An aspartate lies amid the leucines of one helix on the target, a CBS domain-containing protein from unclassified Acidobacteriota, placing a negative charge beside a greasy patch. The binder was a helical minibinder of 74 residues. The structures were predicted, and every verdict on binding was computed from them, not measured.

Target sequence: MEAYISSVTAKRSTKQSSAGFCRRFRMSEETLVKDVMSSPVITISAQSELLDVALLMRQSGIRHVLVMEGERLVGVLTDRDMQRCAPSRLVPITQEEYNAVFENTSVERVMTRDPRTIQPQAKLLDAIAAFQEMRHGCLPVVDAGRVVGILTRWDLLEAFRQTLLGLPISRPASLQR

Starting binder: MDIEEEYEEGRRFQFKMLRNGSSVEQRERWRDWLRAYVARLEALPERTPKQEERLARARGFLALVEEQLREAAA

The two are predicted to dock like this:
């Protein structure tokens, strides 16, 4: 059973609080990567072609895909990477030539190899520092050699938005409508 | 239709869904096609390594589209 099947159970979601009565929380110096990361994560096999990734991204509404060889994380592929592989609109090309790029280009030829990772117990501030050193905003979260999540800049913004909505002057949409 | 032609038909489906988006009807046709293709490959007495890769991929997409159709029905 390949990485496609494991990716089917994944949801693009922020971590839910276990508090039950209030989803408001304040990000702090002690906030951990696992508190904010998206889990479970969507993955694809390194032997897949770009067409498979394009469909996966479109159908699942995601912009970052972790690339696996078996259980081993070997890369990351983004929608920006996909756009860089698409033939330029400045060059006349048939639909068949365009399709051939997607059909015949393997994920591993395009992906960012050996991506920087972080552990779920790391402080969120360490992840933020890593994002500032990296050009793009995707950190696979790995625990004991196993991928357990992904942290993106979107996850950070969503956690911050939730914190703002929990302030006394911000009302949760569900309470005030 | 031979197995290689079936594979190419699947690729044309993928391009259509990528270009046009996917309505419930389009996802249902994709699901039905995937079920048939998976069954065809499973019925082979032996599969080449490439056919094994294609089977795994088709199973993954089948699981995905079935989940999406289940969610759409809710």
């Amino acid at each position: 059973m390949e990485a496609y099947i494991s990716s089917v159970t994944a949801k693009r979601s922020t971590k839910q609080s276990s508090a039950g009565f209030c989803r408001r929380f304040r990000m702090s110096e002690e906030t951990l990567v696992k508190d904010v990361m998206s889990s479970p994560v969507i993955t694809i096999s390194a032997q897949s072609e770009l067409l498979d990734v394009a469909l996966l991204m479109r159908q699942s509404g995601i912009r970052h895909v972790l690339v696996m060889e078996g259980e081993r994380l070997v890369g990351v592929l983004t929608d920006r990477d996909m756009q860089r592989c698409a033939p330029s609109r400045l060059v006349p090309i048939t639909q068949e030539e365009y399709n051939a790029v997607f059909e015949n280009t393997s994920v591993e030829r395009v992906m960012t190899r050996d991506p920087r990772t972080i552990q779920p117990q790391a402080k969120l501030l360490d992840a933020i520092a890593a994002f500032q050193e990296m050009r793009h905003g995707c950190l696979p979260v790995v625990d004991a050699g196993r991928v357990v999540g992904i942290l993106t800049r979107w996850d950070l913004l969503e956690a911050f938005r939730q914190t703002l909505l929990g302030l006394p002057i911000s009302r949760p949409a569900s309470l005030q409508r | 239709m031979d197995i290689e032609e079936e594979y190419e038909e699947g690729r044309r489906f993928q391009f259509k869904m990528l270009r046009n988006g996917s309505s419930v009807e389009q996802r249902e046709r994709w699901r039905d096609w995937l079920r048939a293709y998976v069954a065809r490959l499973e019925a082979l007495p032996e599969r080449t390594p490439k056919q094994e890769e294609r089977l795994a991929r088709a199973r993954g997409f089948l699981a995905l589209v079935e989940e999406q159709l289940r969610e759409a029905a809710a």

That aspartate was the target's Asp52. In the starting design, the first template, binder helix 1 lay over target Leu51 and Leu55, while helix 3 ran past target Asp52 and Gln59.

The first mutant combined Met17Arg in helix 1 with Arg57Ile and Gln68Tyr in helix 3, and came out far behind in the prediction. No reliable pose emerged. Met17 had rested on target Leu55, Gln68 had hydrogen-bonded to the backbone of target Gln59, and Arg57 had formed salt bridges with target Glu49 and Asp52, which isoleucine cannot do.

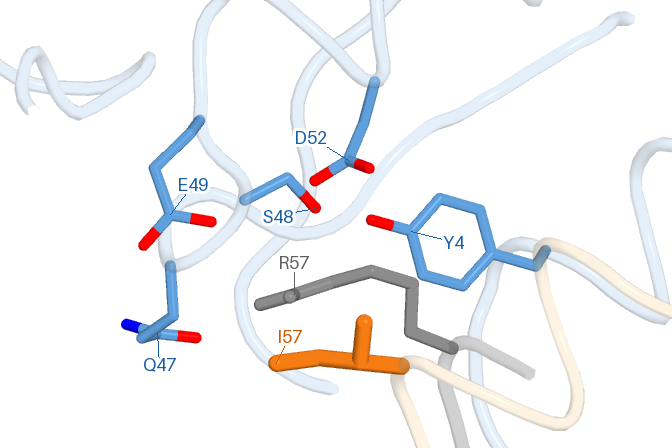
Arg57Ile near target Glu49 and Asp52, with the old side chain gray, the new one orange and target residues blue. Each close-up shows one of several predicted models, with close polar atoms joined by dashes; the description keeps to bonds found in a majority of the models.

With Glu53Arg and Phe61Asn, both in helix 3, predicted affinity was much higher. Phe61 had pressed against target Asp52 and Leu55; Asn61 hydrogen-bonded to Asp52, and an amide probably suited that carboxylate better than a ring did. Arg53 made no lasting contact. The binder also shifted, bringing its Ser22 and Arg27 onto target Gln59, so the credit could not be assigned to one swap. This mutant became the template.

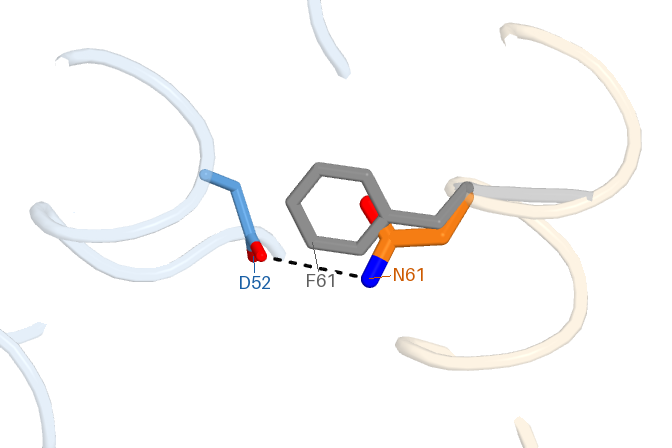
Phe61Asn beside target Asp52.

Asp2Ser near the N-terminus, Glu8Arg in helix 1, and Leu64Asn and Glu67Phe in helix 3 had a positive predicted effect. Asn64 kept the leucine's contact with target Leu56 and added a hydrogen bond to the backbone of target Thr43. Phe67 settled on target Pro40 and Ile42, nonpolar residues that the glutamate had left unused. Positions 2 and 8 stayed clear of the target, making helix 3 the likelier source of the gain. All four swaps entered the template.

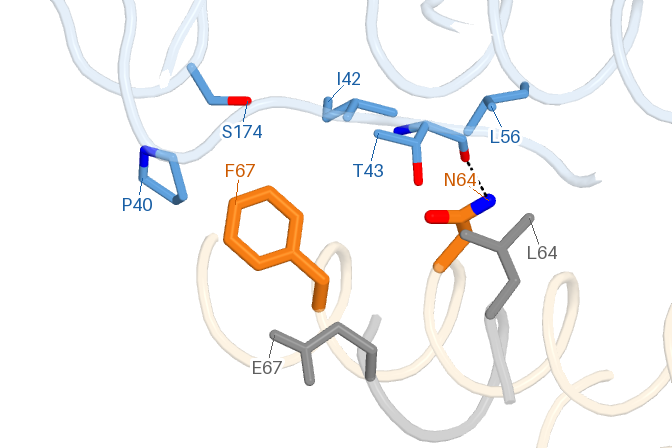
Leu64Asn and Glu67Phe with target Pro40, Ile42, Thr43 and Leu56.

A mutant carrying Phe15Gly, Leu18Lys and Arg57Phe was far less likely to bind, by the model, and could not be placed with confidence. In helix 1, Phe15 had nestled among target Leu51, Asn99, Phe102 and Glu103, and Leu18 against target Ala54, Leu55 and Arg58. Glycine removed the ring, lysine brought charge to a largely nonpolar spot, and Phe57 could not form salt bridges.

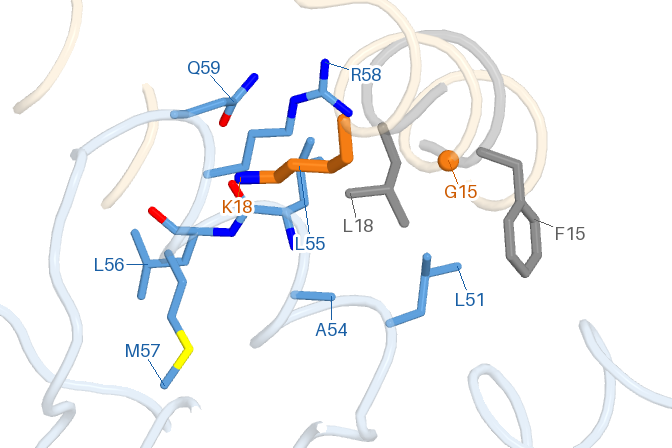
Leu18Lys and Phe15Gly near target Leu51, Ala54, Leu55 and Arg58.

Arg11Tyr in helix 1, paired with Arg57Asn, was expected to hurt badly. Both arginines had formed salt bridges with target Glu49 and Asp52. Leaving that acidic pair with neither positive partner may explain why no convincing complex appeared.

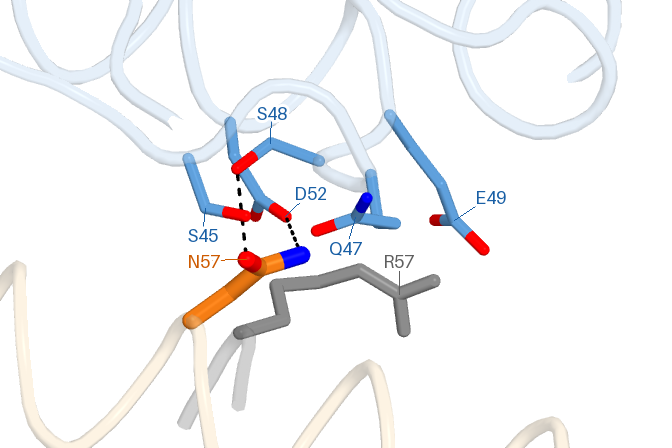
Arg57Asn near target Ser48, Glu49 and Asp52.

For Gln14Lys, Arg19Gln and Asn20His in helix 1, together with Asn64Ser, predicted affinity was much lower. Lys14 turned the glutamine's hydrogen bond with target Asp52 into a salt bridge, but binder Arg11 lost its own bridges to target Glu49 and Asp52 and turned to Glu103. The short Ser64 no longer bonded to target Thr43. Positions 19 and 20 remained peripheral.

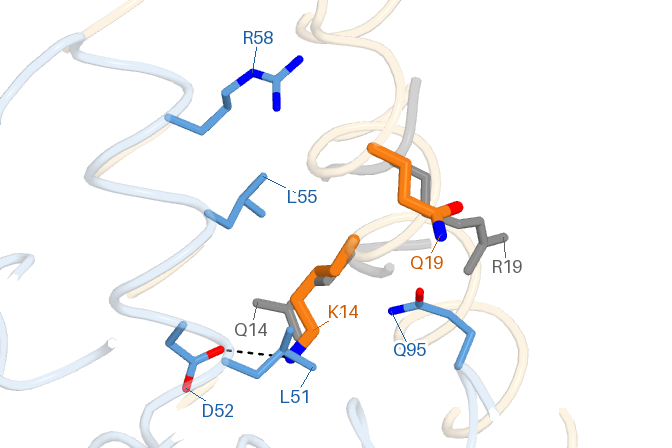
Gln14Lys and Arg19Gln with target Asp52, Leu55, Arg58 and Gln95.

Phe67Glu and Gln68Glu, neighbors in helix 3, had a strongly negative predicted effect. Glu67 left target Pro40 and Ile42, as might be expected of a charge facing a nonpolar patch. Glu68 kept a hydrogen bond to target Ser60 but lost the glutamine's contacts with target Gln59.

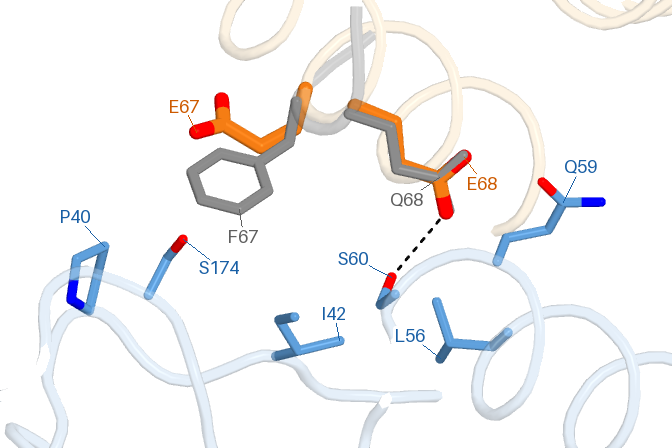
Gln68Glu and Phe67Glu with target Pro40, Ile42, Gln59 and Ser60.

Tyr7Leu and Gln14Lys in helix 1, plus Ala56Arg in helix 3, fell far behind in the prediction. The pose was too uncertain to read. Tyr7 and Ala56 had only grazed the target, whereas Gln14 had lain on target Leu51 and Leu55 while bonding to Asp52. Lys14 was a suspect, though the added bulk at position 56 could also have mattered.

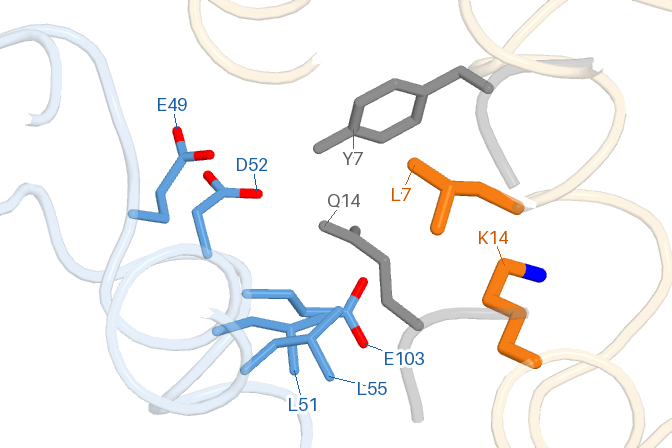
Gln14Lys and Tyr7Leu near target Glu49, Leu51, Asp52 and Leu55.

The helix 3 swaps Ala56Leu, Arg57Glu and Glu71Arg made binding much less likely, by the model. No dependable pose was found. Ala56 and Glu71 had been marginal, but reversing the charge at position 57 would have set a carboxylate against target Glu49 and Asp52, where repulsion seemed likely.

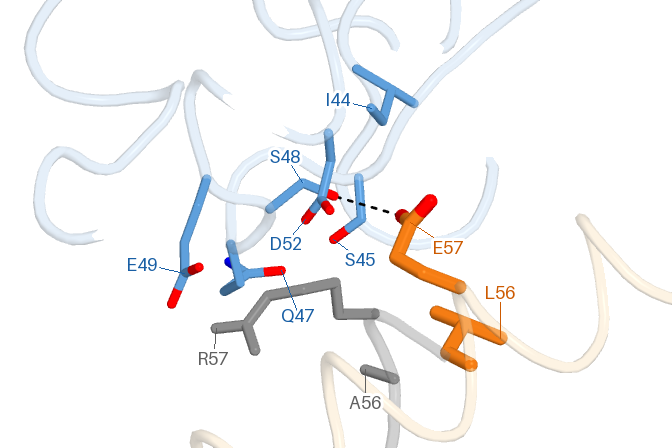
Arg57Glu and Ala56Leu near target Gln47, Glu49 and Asp52.

Predicted affinity was lower with Leu18Tyr, the loop swap Gly21Pro, Asn64His and Phe67Val. Tyr18 and His64 preserved their predecessors' contacts, and Pro21 stayed at the edge by target Arg58. Valine, though nonpolar, was apparently too short to reach target Pro40 and Ile42. Binder Arg57 also let go of target Asp52.

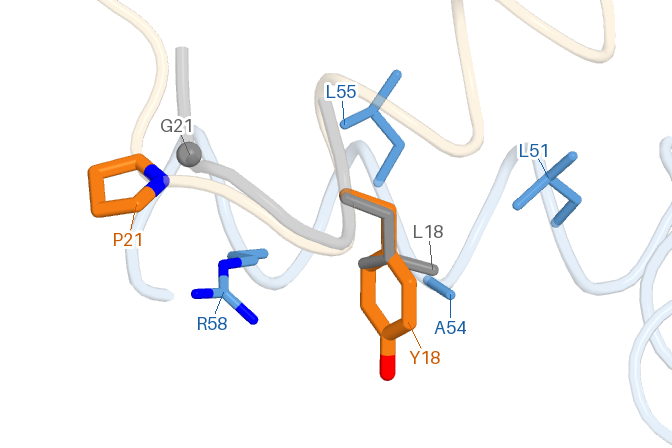
Leu18Tyr and Gly21Pro with target Ala54, Leu55 and Arg58.

The mutant with Gln14Phe and Asn64Leu came out far behind in the prediction, with no trustworthy placement. Both swaps replaced an amide with a hydrocarbon, removing the groups that had hydrogen-bonded to target Asp52 and to the backbone of target Thr43.

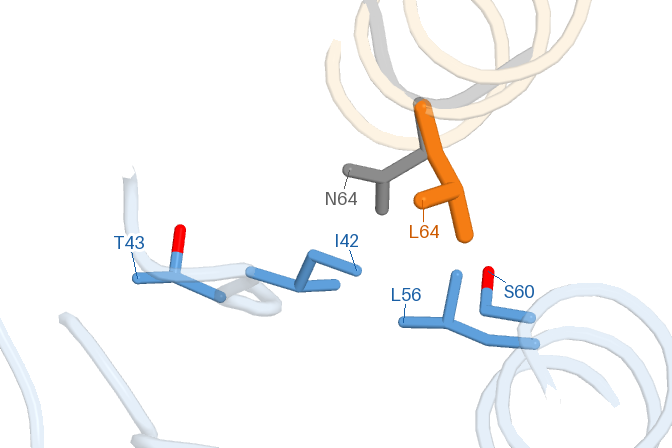
Asn64Leu near target Ile42, Thr43 and Leu56.

Combining Arg53Lys with Asn64Leu was expected to hurt greatly. Lys53, like the arginine, only brushed target Gln47. Leu64 still touched target Leu56 but could not bond to Thr43, and binder Arg57 lost its hold on target Asp52. Covering Leu56 alone did not seem to make up for those polar links.

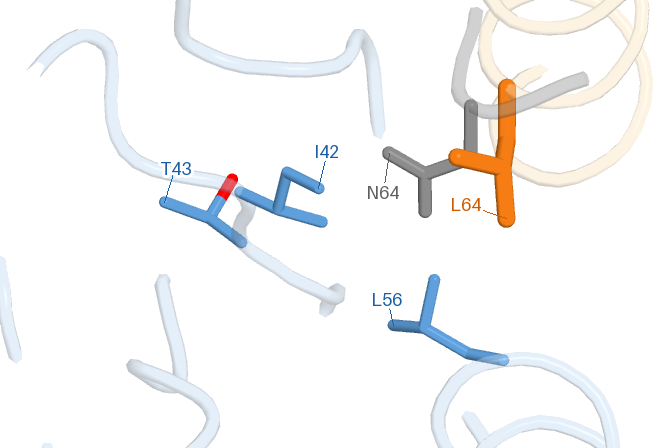
Asn64Leu with target Ile42, Thr43 and Leu56.

Arg11His and Phe13Met in helix 1, with Gln68Leu in helix 3, came out ahead in the prediction. His11 gave up the arginine's salt bridges but hydrogen-bonded to target Glu49 and fitted against Leu51 and Glu103. Binder Tyr7 now bonded to Glu49 too, perhaps given room by the shorter side chain. Leu68 leaned on target Ser60 in place of the glutamine's hydrogen bonds, and Met13 stayed outside the interface. The three swaps were carried forward as the template.

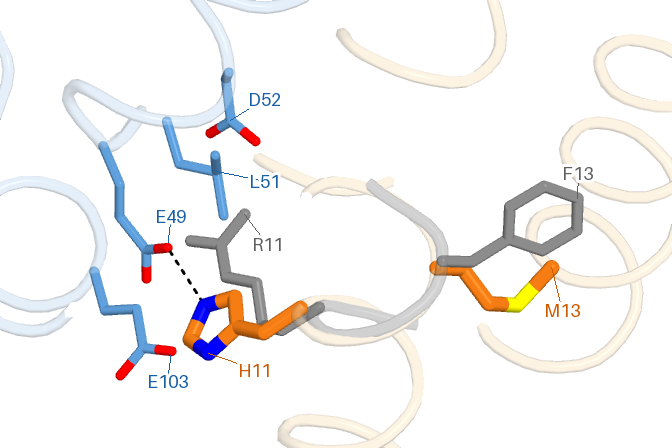
Arg11His and Phe13Met with target Glu49, Leu51, Asp52 and Glu103.

The predicted effect of Tyr7His, Gln14Arg, Leu18Thr and Leu68Thr was sharply negative. Arg14 gained salt bridges to target Glu49 and Asp52, yet His7 lost the tyrosine's contact with Glu49, and the smaller Thr18 no longer packed against target Arg58, although its backbone bond survived. Thr68 moved from target Ser60 to Gln59. The added charge pairing apparently did not offset the losses.

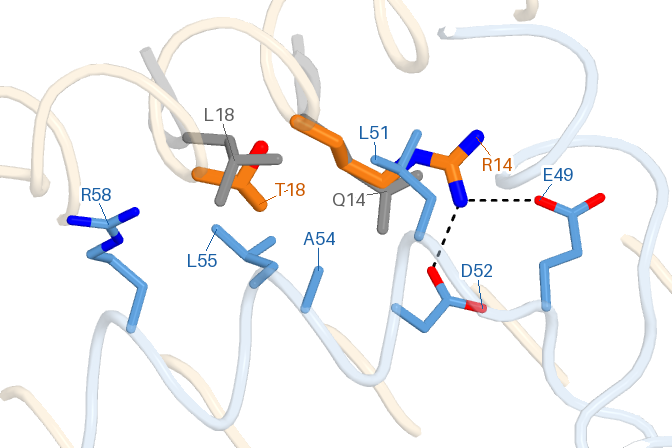
Gln14Arg and Leu18Thr with target Glu49, Asp52, Leu55 and Arg58.

His11Tyr, Gln14Ile and Leu18Glu, all along helix 1, gave much lower predicted affinity. The binder slid: Tyr11 lay on target Leu55 and Ile14 on Leu55, Arg58 and Gln59, without the former hydrogen bonds to target Glu49 and Asp52. Glu18 scarcely met target Arg58 despite the opposite charges, suggesting that this spot favored nonpolar bulk.

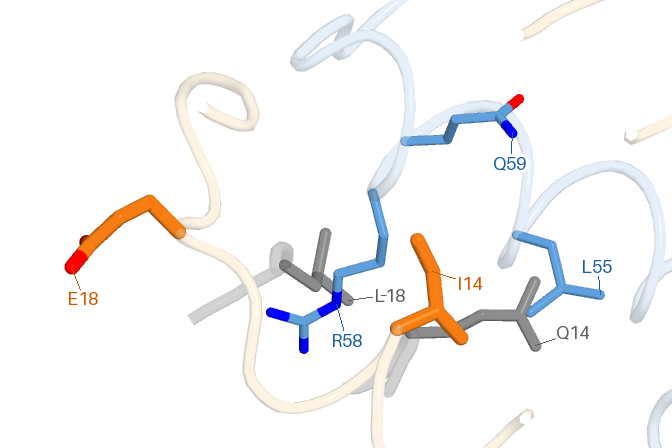
Gln14Ile and Leu18Glu with target Leu55, Arg58 and Gln59.

Phe15Glu and Leu18Asp, joined by Arg27Asp in helix 2, left the mutant far less likely to bind, by the model. It had no credible pose. Arg27 had been only lightly in touch with target Gln59, so the likelier cause was putting carboxylates where Phe15 and Leu18 had covered target Leu51, Phe102, Ala54 and Leu55.

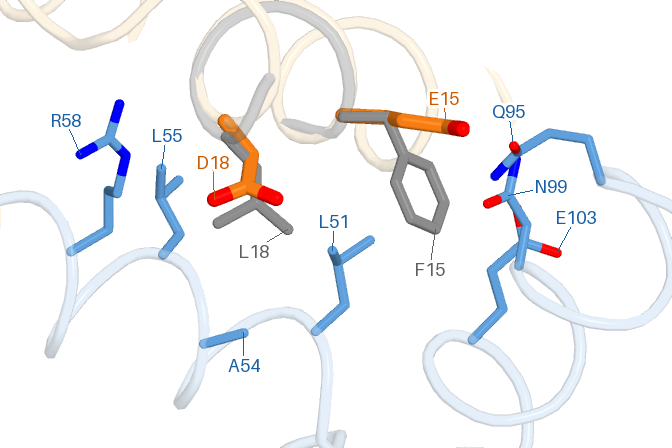
Phe15Glu and Leu18Asp near target Leu51, Ala54, Leu55 and Glu103.

The best design was the template carrying Asp2Ser, Glu8Arg, Arg11His, Phe13Met, Glu53Arg, Phe61Asn, Leu64Asn, Glu67Phe and Gln68Leu. It came out far ahead of the start in the prediction, with a confidently modelled interface.

Final binder: MSIEEEYREGHRMQFKMLRNGSSVEQRERWRDWLRAYVARLEALPERTPKQERRLARARGNLANVEFLLREAAA

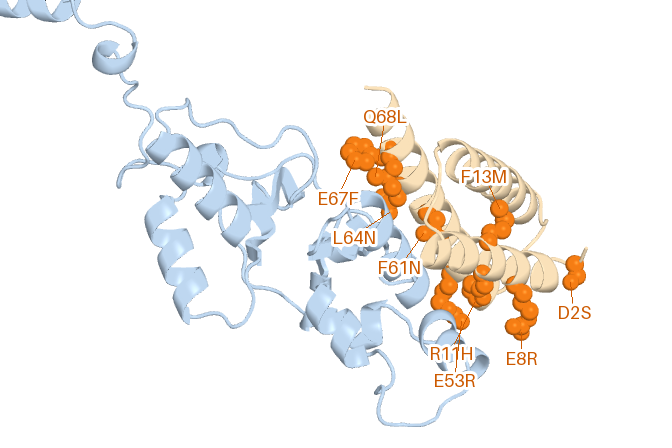
The final complex, with the target pale blue, the binder pale orange and the side chains that differ from the start as orange spheres.

No swap was tried alone, so the preferences of single positions remain inferences. The predictions favored nonpolar cover for the target's greasy patches: binder Phe15, Met17 and Leu18 over the region of target Leu51, Ala54, Leu55 and Phe102, and a large ring at binder position 67 on target Pro40 and Ile42. For the target's acidic Glu49 and Asp52, they favored one arginine, binder Arg57, supported by the neutral hydrogen-bond donors Tyr7, His11, Gln14 and Asn61. Binder Asn64 suited the exposed backbone of target Thr43.

They disfavored mutants that replaced binder Arg57 or Gln14, even when position 14 gained a salt bridge, as well as those with charged or small side chains at 15, 18 or 67, or a return to leucine at 64.